Shaping a nanobody against NapD

Our starting design is a nanobody of 124 residues that rests its CDR2 and CDR3 loops against a mostly helical surface of NapD, the periplasmic nitrate reductase chaperone from Caulobacterales. Every structure and every effect on binding here is computed, not measured.

The target sequence: MSYLPSPPAFNSDHEGVTVHQLLLAAHDAPSALEAVRQGLADSGAELCALSMKPVGQIVEGSLRVRHLSDQAARLLARDLAAWPGVTSASVEHQWVRP

The starting nanobody: EVQLVESGGGLVKPGGSLRLSCAASGFTFSSYNMAWFRQAPGKEREFVSAIYTDGDTFYADSVKGRFTISRDNAKNSLYLQMNSLRAEDTAVYYCAAPKEPRMASYYPSRYAYWGQGTLVTVSS

Folding the sequences together gives this model.
């Protein structure tokens, strides 16, 4: 924030400037994708990035989301971990984007 | 047949305390994560707190440190201890149970069962 009144898109007072990275492990990509779809449904969260890769016998997923508080991100990780076919999920990082 | 009935609301001065209760019936209470939401006049229903069946708890930033969620599975009851109350805590408070028993969410659309609410007014 280095200007006279900042551009409106990035100076709103919502939680959208904080980005959370979550990691999940699942039996296969369809299970991971469905868990992410369901976990973010109706949440208002913005999915910034999603990647998946096979790691041995499982799929490792990484997602970056914004518009969540720290507690909401932790809650999302618990919900993802409870989804059928997901073996684990956790919040790994968070940061603020200018 | 699922019923959630809140009680304990009332009028209290800023800085005061209240304890809300929610009596649950019609389902296996101990198998469900549970949550409190609130709705101030003219506003959308917002998340307050959740408790998982394993005892893990979650709080909205606005209430963390002042509110404590708890449950008593033997009594099929959910509680919210509210301390250091502020005018902005004025709302109807709702007990909620999720569509999927093992989940809880920040978002009301994930909850299938709701009580009728109990009014908390914080006013000098």
């Amino acid at each position: 924030m280095s200007y006279l009144p900042s551009p409106p898109a990035f100076n709103s007072d919502h939680e959208g400037v904080t980005v959370h990275q979550l990691l999940l492990a699942a039996h296969d990509a369809p299970s991971a994708l469905e868990a992410v779809r369901q976990g973010l449904a109706d949440s208002g969260a913005e999915l910034c990035a999603l990647s998946m890769k096979p790691v041995g016998q499982i799929v490792e997923g990484s997602l970056r989301v914004r518009h969540l508080s720290d507690q909401a991100a932790r809650l999302l990780a618990r919900d993802l971990a409870a989804w059928p076919g997901v073996t684990s999920a956790s919040v790994e990082h968070q940061w603020v984007r200018p | 047949e699922v019923q959630l009935v809140e009680s304990g609301g009332g009028l209290v001065k800023p800085g005061g305390s209240l304890r809300l209760s929610c009596a649950a019936s019609g389902f296996t209470f101990s198998s469900y994560n549970m949550a409190w939401f609130r709705q101030a006049p003219g506003k959308e229903r917002e998340f307050v707190s959740a408790i998982y069946t394993d005892g893990d708890t979650f709080y909205a930033d606005s209430v963390k440190g002042r509110f404590t969620i708890s449950r008593d599975n033997a009594k099929n009851s959910l509680y919210l201890q509210m301390n250091s109350l502020r005018a902005e805590d004025t709302a109807v408070y709702y007990c909620a149970a999720p569509k999927e028993p093992r989940m809880a969410s920040y978002y009301p659309s994930r909850y299938a069962y709701w009580g009728q609410g109990t009014l908390v007014t914080v006013s000098s």

Numbering runs sequentially along each chain, without an antibody scheme. In the binder's CDR2, Asp54 and Asp56 face the target's Arg74 and Arg78, while Tyr52 and Phe58 lie against its Leu75 and Arg78. CDR3 spans from the target's Asp79, Ala82 and Trp83 across to its Gln38, Asp42 and Ser43. Each mutant makes a single substitution in the template, meaning the best binder so far.

Does D54E, in CDR2, damage binding to the target? Prediction: It does; binding suffers badly. Asp54 forms a salt bridge with the target's Arg78, whereas the mutant cannot be placed reliably on NapD. Glutamate keeps the charge but adds a methylene, which suggests that reach matters as well as charge.

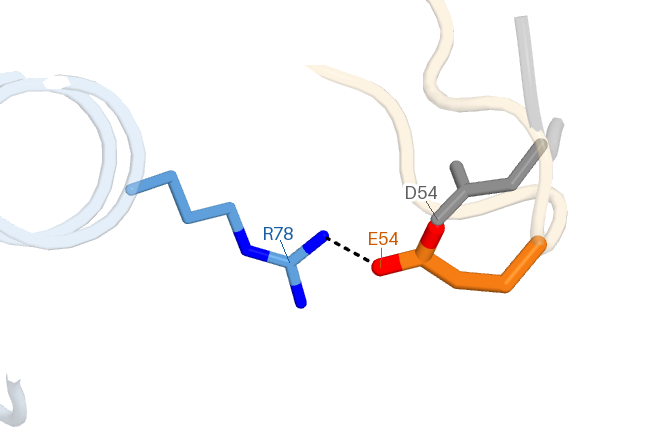
D54E beside the target's Arg78, with the old side chain in gray, the new one in orange and target residues in blue. These views use one predicted model apiece and draw its polar contacts as dashes; the text counts only contacts that most of the models share.

In which direction does S105E, in CDR3, push binding? Prediction: Sharply downward. Ser105 only grazes the target's Leu75 and Asp79, and with glutamate no convincing complex emerges. A larger, negative side chain may be both crowded here and repelled by Asp79.

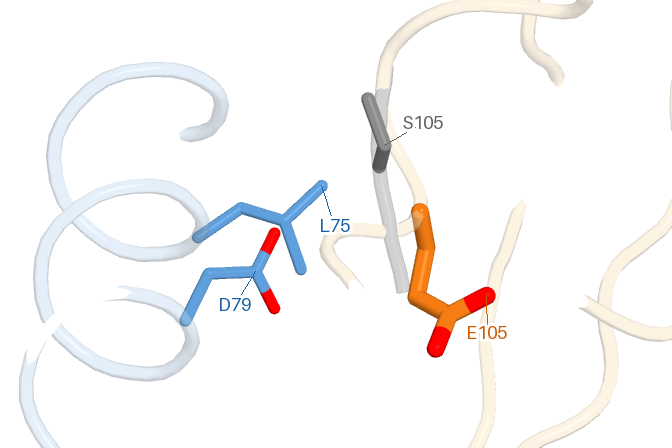
S105E laid onto the template's pose, near the target's Leu75 and Asp79.

Is R110P, in CDR3, likely to make the binder stickier? Prediction: No, likely far less sticky. Arg110 donates a hydrogen bond to the backbone of the target's Gln38. Proline cannot offer that bond and also restricts the loop's shape, either of which might explain why the mutant's placement becomes uncertain.

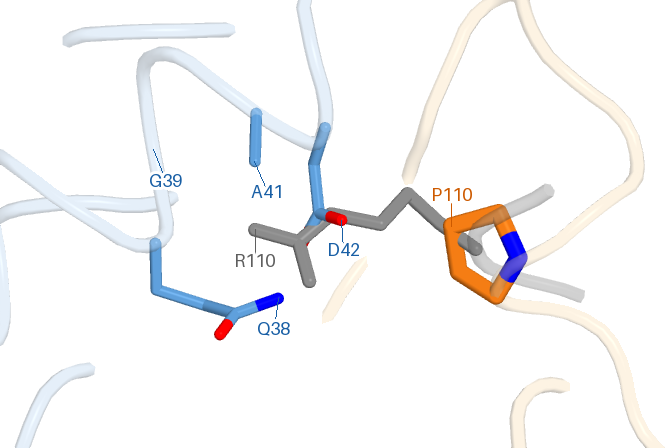
R110P with the target's Gln38, Gly39, Ala41 and Asp42.

Does A104G, in CDR3, harm binding? Prediction: It does; binding suffers. The backbone of Ala104 hydrogen-bonds to the target's Asp79, which glycine hardly reaches. The binder shifts: its Tyr52 and Met103 lose their contacts with Asp79, and its Thr57 loses a backbone bond to the target's Arg74. New hydrogen bonds, from the binder's Tyr59 and Tyr107 to the target's Gln71 and Asp42 respectively, apparently fail to compensate. Glycine may leave the loop too loose.

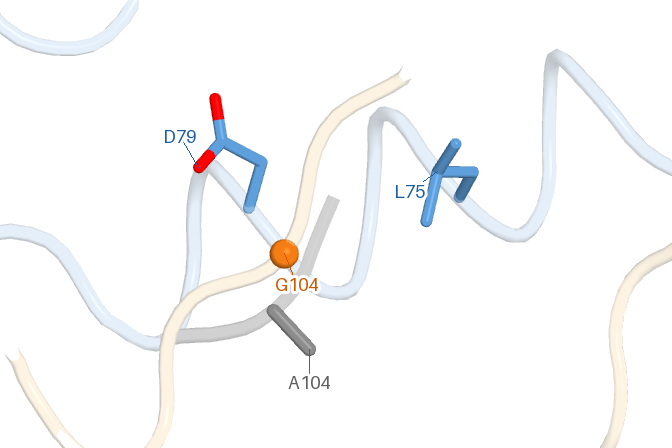
A104G with the target's Leu75 and Asp79.

Which way does A104R, at the same position, move binding? Prediction: Steeply downward. Where alanine holds its backbone against the target's Asp79, arginine yields no dependable arrangement. An opposite charge looks inviting, but there is probably too little room for so long a side chain.

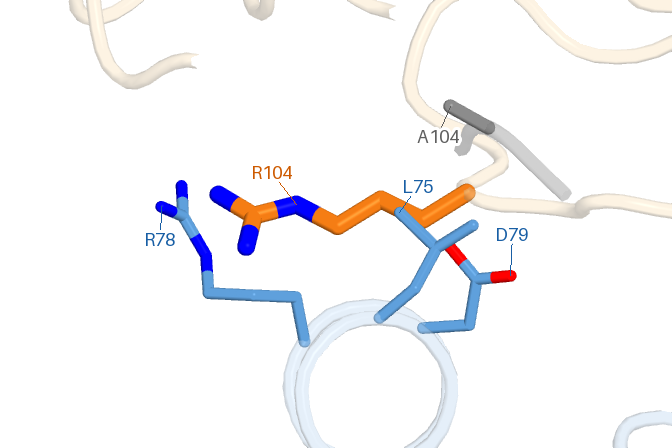
A104R laid onto the template's pose, near the target's Leu75, Arg78 and Asp79.

Is Y52L, in CDR2, likely to make the binder stickier? Prediction: Yes, likely stickier. Tyr52 lies against the target's Leu75 and Arg78 and hydrogen-bonds to its Asp79; leucine keeps only the Arg78 contact. Elsewhere, the binder's Tyr59 gains a backbone hydrogen bond to the target's Gln71, while its Met103 comes off Asp79. The contacts alone do not explain the gain, though a compact hydrophobic residue may let CDR2 settle better. This mutant becomes the template.

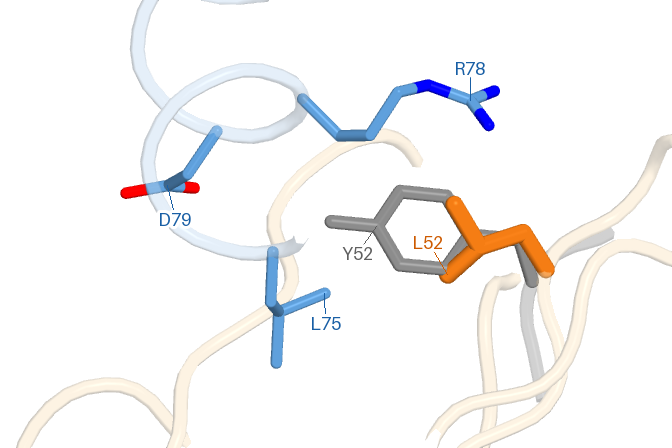
Y52L with the target's Leu75, Arg78 and Asp79.

Does R110Y damage binding? Prediction: It does; binding weakens. In the new template, Arg110 bonds to the backbone of the target's Gln38 and also forms a salt bridge with its Asp79. Tyrosine instead leans on the target's Asp42, and the binder repositions. Its Tyr106 reaches the target's Pro8, but its Phe47 leaves the target's Leu75 and its Ser109 no longer bonds to Asp42. Ring packing seems a poor exchange for arginine's polar contacts.

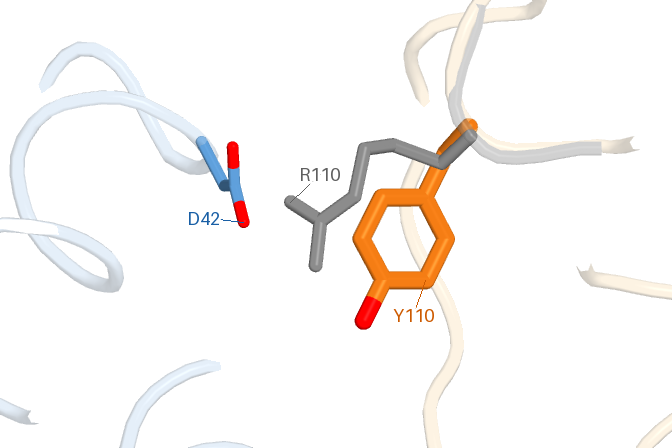
R110Y near the target's Asp42, with the old binder laid onto the new pose.

In which direction does D56Q, in CDR2, push binding? Prediction: Far downward. Asp56 forms salt bridges with the target's Arg74 and Arg78. Glutamine is neutral and longer, and the mutant finds no clear seat on NapD. This substitution alone cannot separate charge from length.

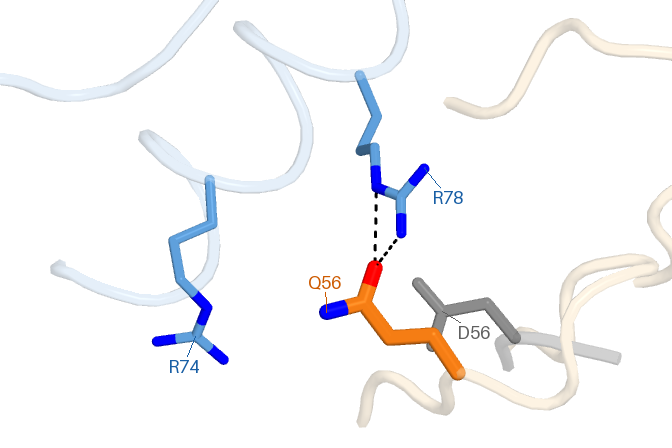
D56Q with the target's Arg74 and Arg78.

Is F58K, also in CDR2, likely to tighten the binder's hold? Prediction: No, likely to loosen it greatly. Phe58 rests on the target's Arg74 and Leu75, and with lysine the docking becomes unreliable. Losing the ring probably costs nonpolar packing, and a positive charge beside Arg74 may add repulsion.

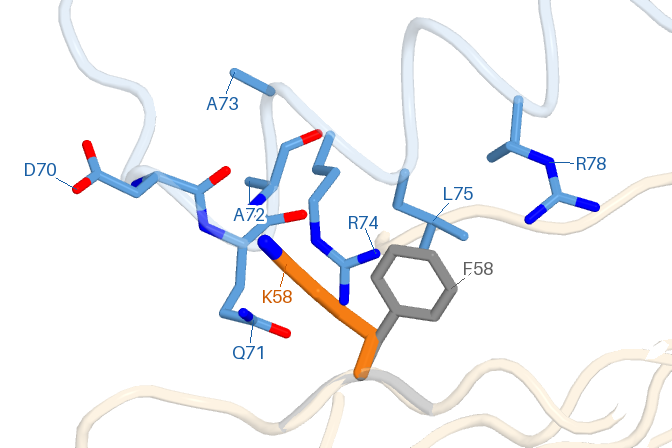
F58K laid onto the template's pose, near target residues including Gln71, Arg74, Leu75 and Arg78.

Does D56N hurt binding? Prediction: It does, severely. Asparagine nearly matches aspartate in shape but cannot form its salt bridges to the target's Arg74 and Arg78, and again no credible complex appears. Taken together, the two amides point to negative charge as what position 56 needs.

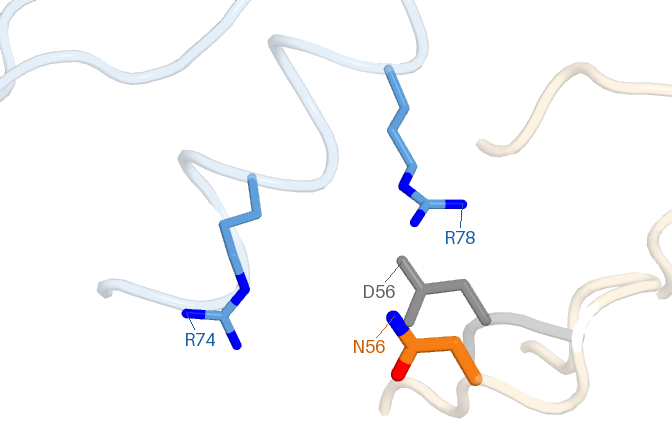
D56N with the target's Arg74 and Arg78.

Where does F58S send binding? Prediction: A long way down. Small, polar serine replaces the ring that covers the target's Arg74 and Leu75, leaving the binder without a well-defined position. Since serine is uncharged, repulsion is unlikely to be the whole story for lysine.

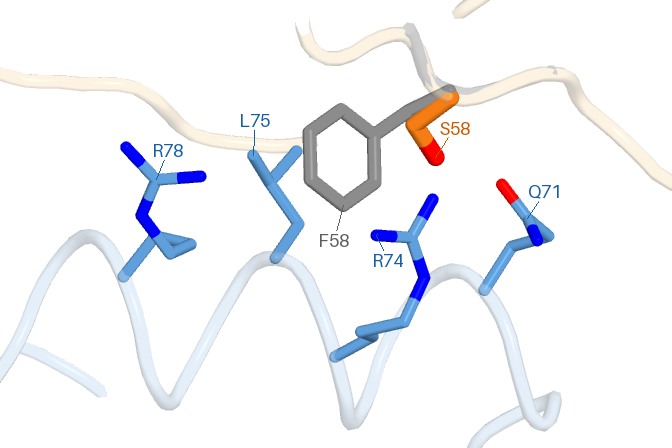
F58S laid onto the template's pose, near the target's Gln71, Arg74, Leu75 and Arg78.

Is L52Q likely to make the binder stickier? Prediction: No, likely much less sticky. Leu52 nestles against the target's Arg78, while glutamine gives no trustworthy fit. The two are broadly similar in size, so leucine's nonpolar, branched side chain appears to matter. Remember that arginine has a hydrocarbon stem to pack against, as well as a charge.

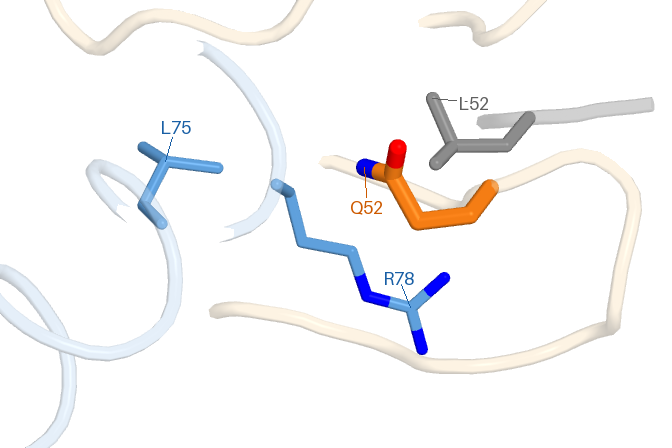
L52Q with the target's Leu75 and Arg78.

Does R102K, in CDR3, damage binding? Prediction: It doesn't; binding is about the same. Arg102 sits against the target's Ala82, which lysine merely brushes, and the binder's Tyr107 loses its packing with the target's Asp42. These losses seem to cost little, but without a gain the template keeps arginine.

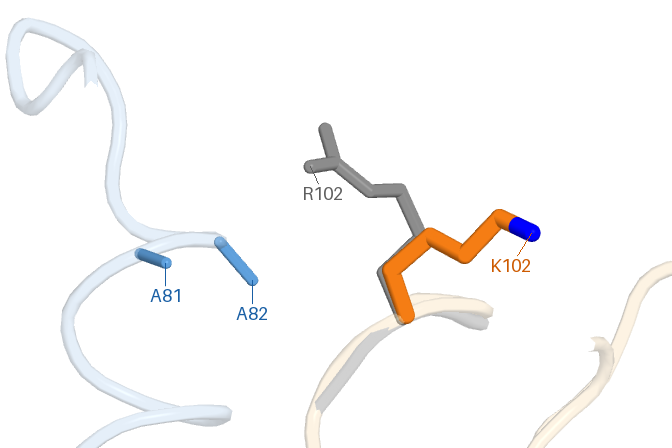
R102K with the target's Ala81 and Ala82.

In which direction does T57W, in CDR2, push binding? Prediction: Downward. Thr57 uses its backbone to hydrogen-bond to the target's Arg74. Tryptophan only skims the target's Gln71 and Arg74, and the bond from the binder's Tyr59 backbone to Gln71 goes too. The bulky ring may disturb how this stretch of backbone meets the helix.

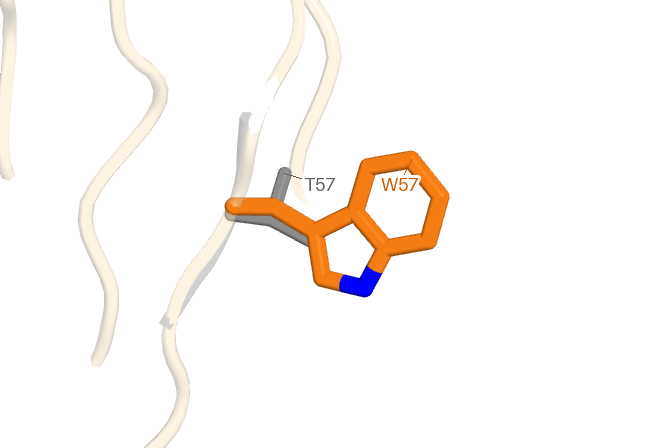
T57W, with no target residue close enough to be drawn.

Is R110T likely to make the binder cling better? Prediction: No, likely far worse. Threonine gives up arginine's links to the target's Gln38 and Asp79 and scarcely meets its Asp42. The binder's Ser109 also loses its bond to Asp42. Its Ser105 gains contacts with Asp42 and its Tyr107 with the target's Gly44, but these seem not to replace a long, positive side chain.

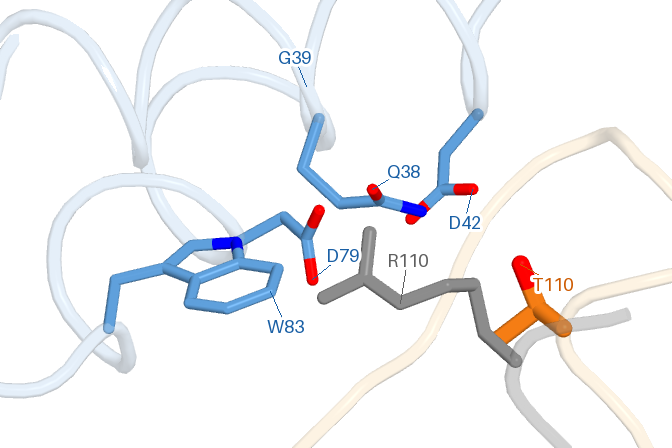
R110T with the target's Gln38, Gly39, Asp42, Asp79 and Trp83.

Does L52W impair binding? Prediction: It does, heavily. Tryptophan keeps leucine's contact with the target's Arg78 and adds its Leu75. Yet the binder's Tyr59, Ala104 and Ser109 lose their hydrogen bonds to the target's Gln71, Asp79 and Asp42, respectively. An oversized residue may buy local packing at the expense of the wider fit.

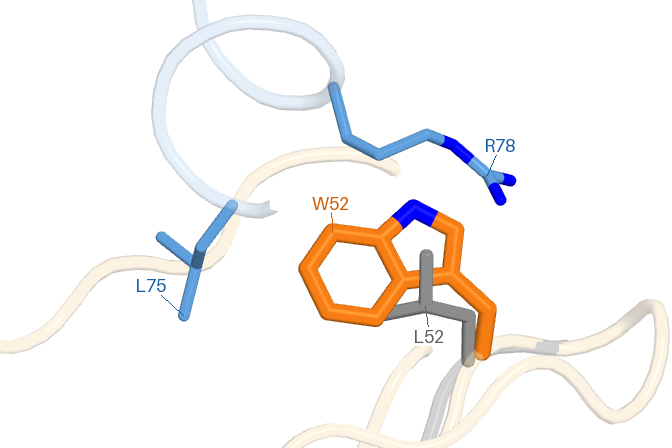
L52W with the target's Leu75 and Arg78.

Which way does F58V move binding? Prediction: Sharply downward. With valine in place of the ring on the target's Arg74 and Leu75, the complex is no longer modelled with any assurance. Being hydrophobic appears insufficient; the position probably needs phenylalanine's reach and flat face.

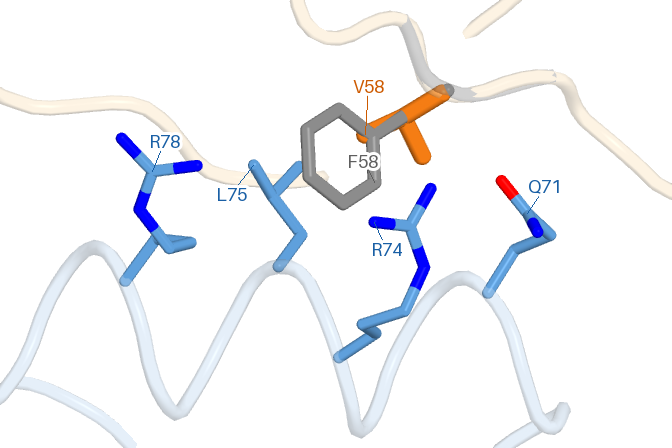
F58V laid onto the template's pose, near the target's Gln71, Arg74, Leu75 and Arg78.

Is Y107P, in CDR3, likely to make the binder stickier? Prediction: Yes, likely stickier. Tyr107 lies across the target's Asp42 and Ser43 and bonds to the Ser43 backbone; proline retains only the Asp42 packing. The binder's Phe58 now meets the target's Gln71, its Ser105 presses on Asp42, and its Arg110 gains a hydrogen bond to the target's Gln38. In exchange, its Phe47, Ala104 and Ser109 lose contacts with the target's Leu75, Asp79 and Asp42, respectively. Proline may steady a loop shape that suits this surface. This mutant becomes the template, with Leu52 retained.

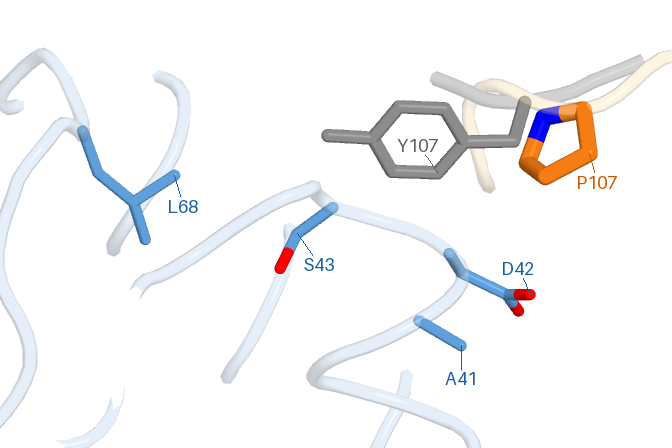
Y107P with the target's Ala41, Asp42, Ser43 and Leu68.

Does F58K damage binding when made in this template? Prediction: It does; binding again suffers badly. Phe58 now covers the target's Gln71, Arg74 and Leu75, and lysine leaves the binder's position unresolved. The need for the ring seems to survive the change in CDR3.

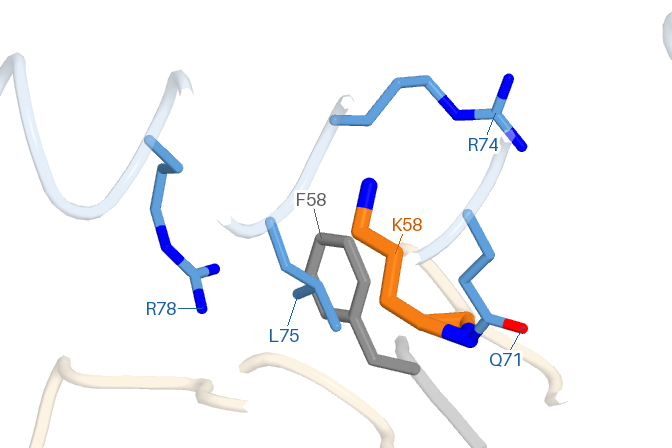
F58K with the target's Gln71, Arg74, Leu75 and Arg78.

The best design overall carries Y52L and Y107P. It is predicted to bind far better than the start, though its modelled interface is only moderately certain.

Its sequence: EVQLVESGGGLVKPGGSLRLSCAASGFTFSSYNMAWFRQAPGKEREFVSAILTDGDTFYADSVKGRFTISRDNAKNSLYLQMNSLRAEDTAVYYCAAPKEPRMASYPPSRYAYWGQGTLVTVSS

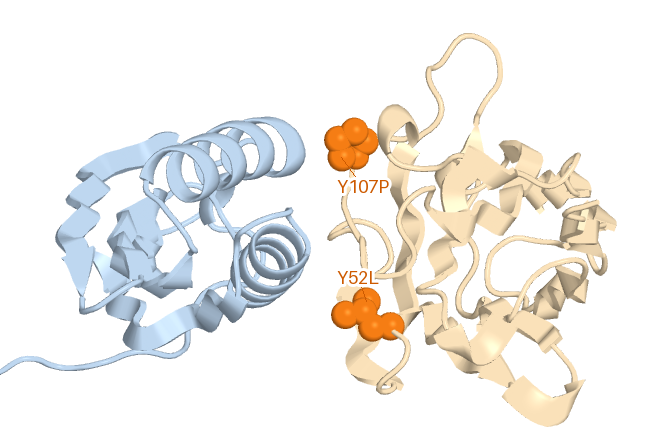
The whole final complex, with the target in pale blue, the binder in pale orange and the side chains that differ from the start as orange spheres.

What, then, does NapD want from a binder? Opposite the target's Arg74 and Arg78, the predictions favor short, negative aspartates at binder positions 54 and 56. Beside them they favor phenylalanine at 58, spread over the target's Gln71, Arg74 and Leu75, and a medium-sized hydrophobic leucine at 52, with the binder's Tyr59 backbone free to bond to Gln71.

In CDR3, they favor alanine at 104, a small serine at 105, proline at 107 and arginine at 110. The last three gather around the target's Asp42, with which Arg110 forms a salt bridge in the final design while also reaching the target's Gln38 and Trp83. The binder's Met103 and Tyr106 add packing but are untested, and position 102 tolerates lysine.

The predictions argue against lengthening the acid at 54, neutralizing 56, removing the ring at 58, or replacing the arginine at 110. They also disfavor tryptophan at 52 or 57, glutamine at 52, glycine or arginine at 104, and glutamate at 105.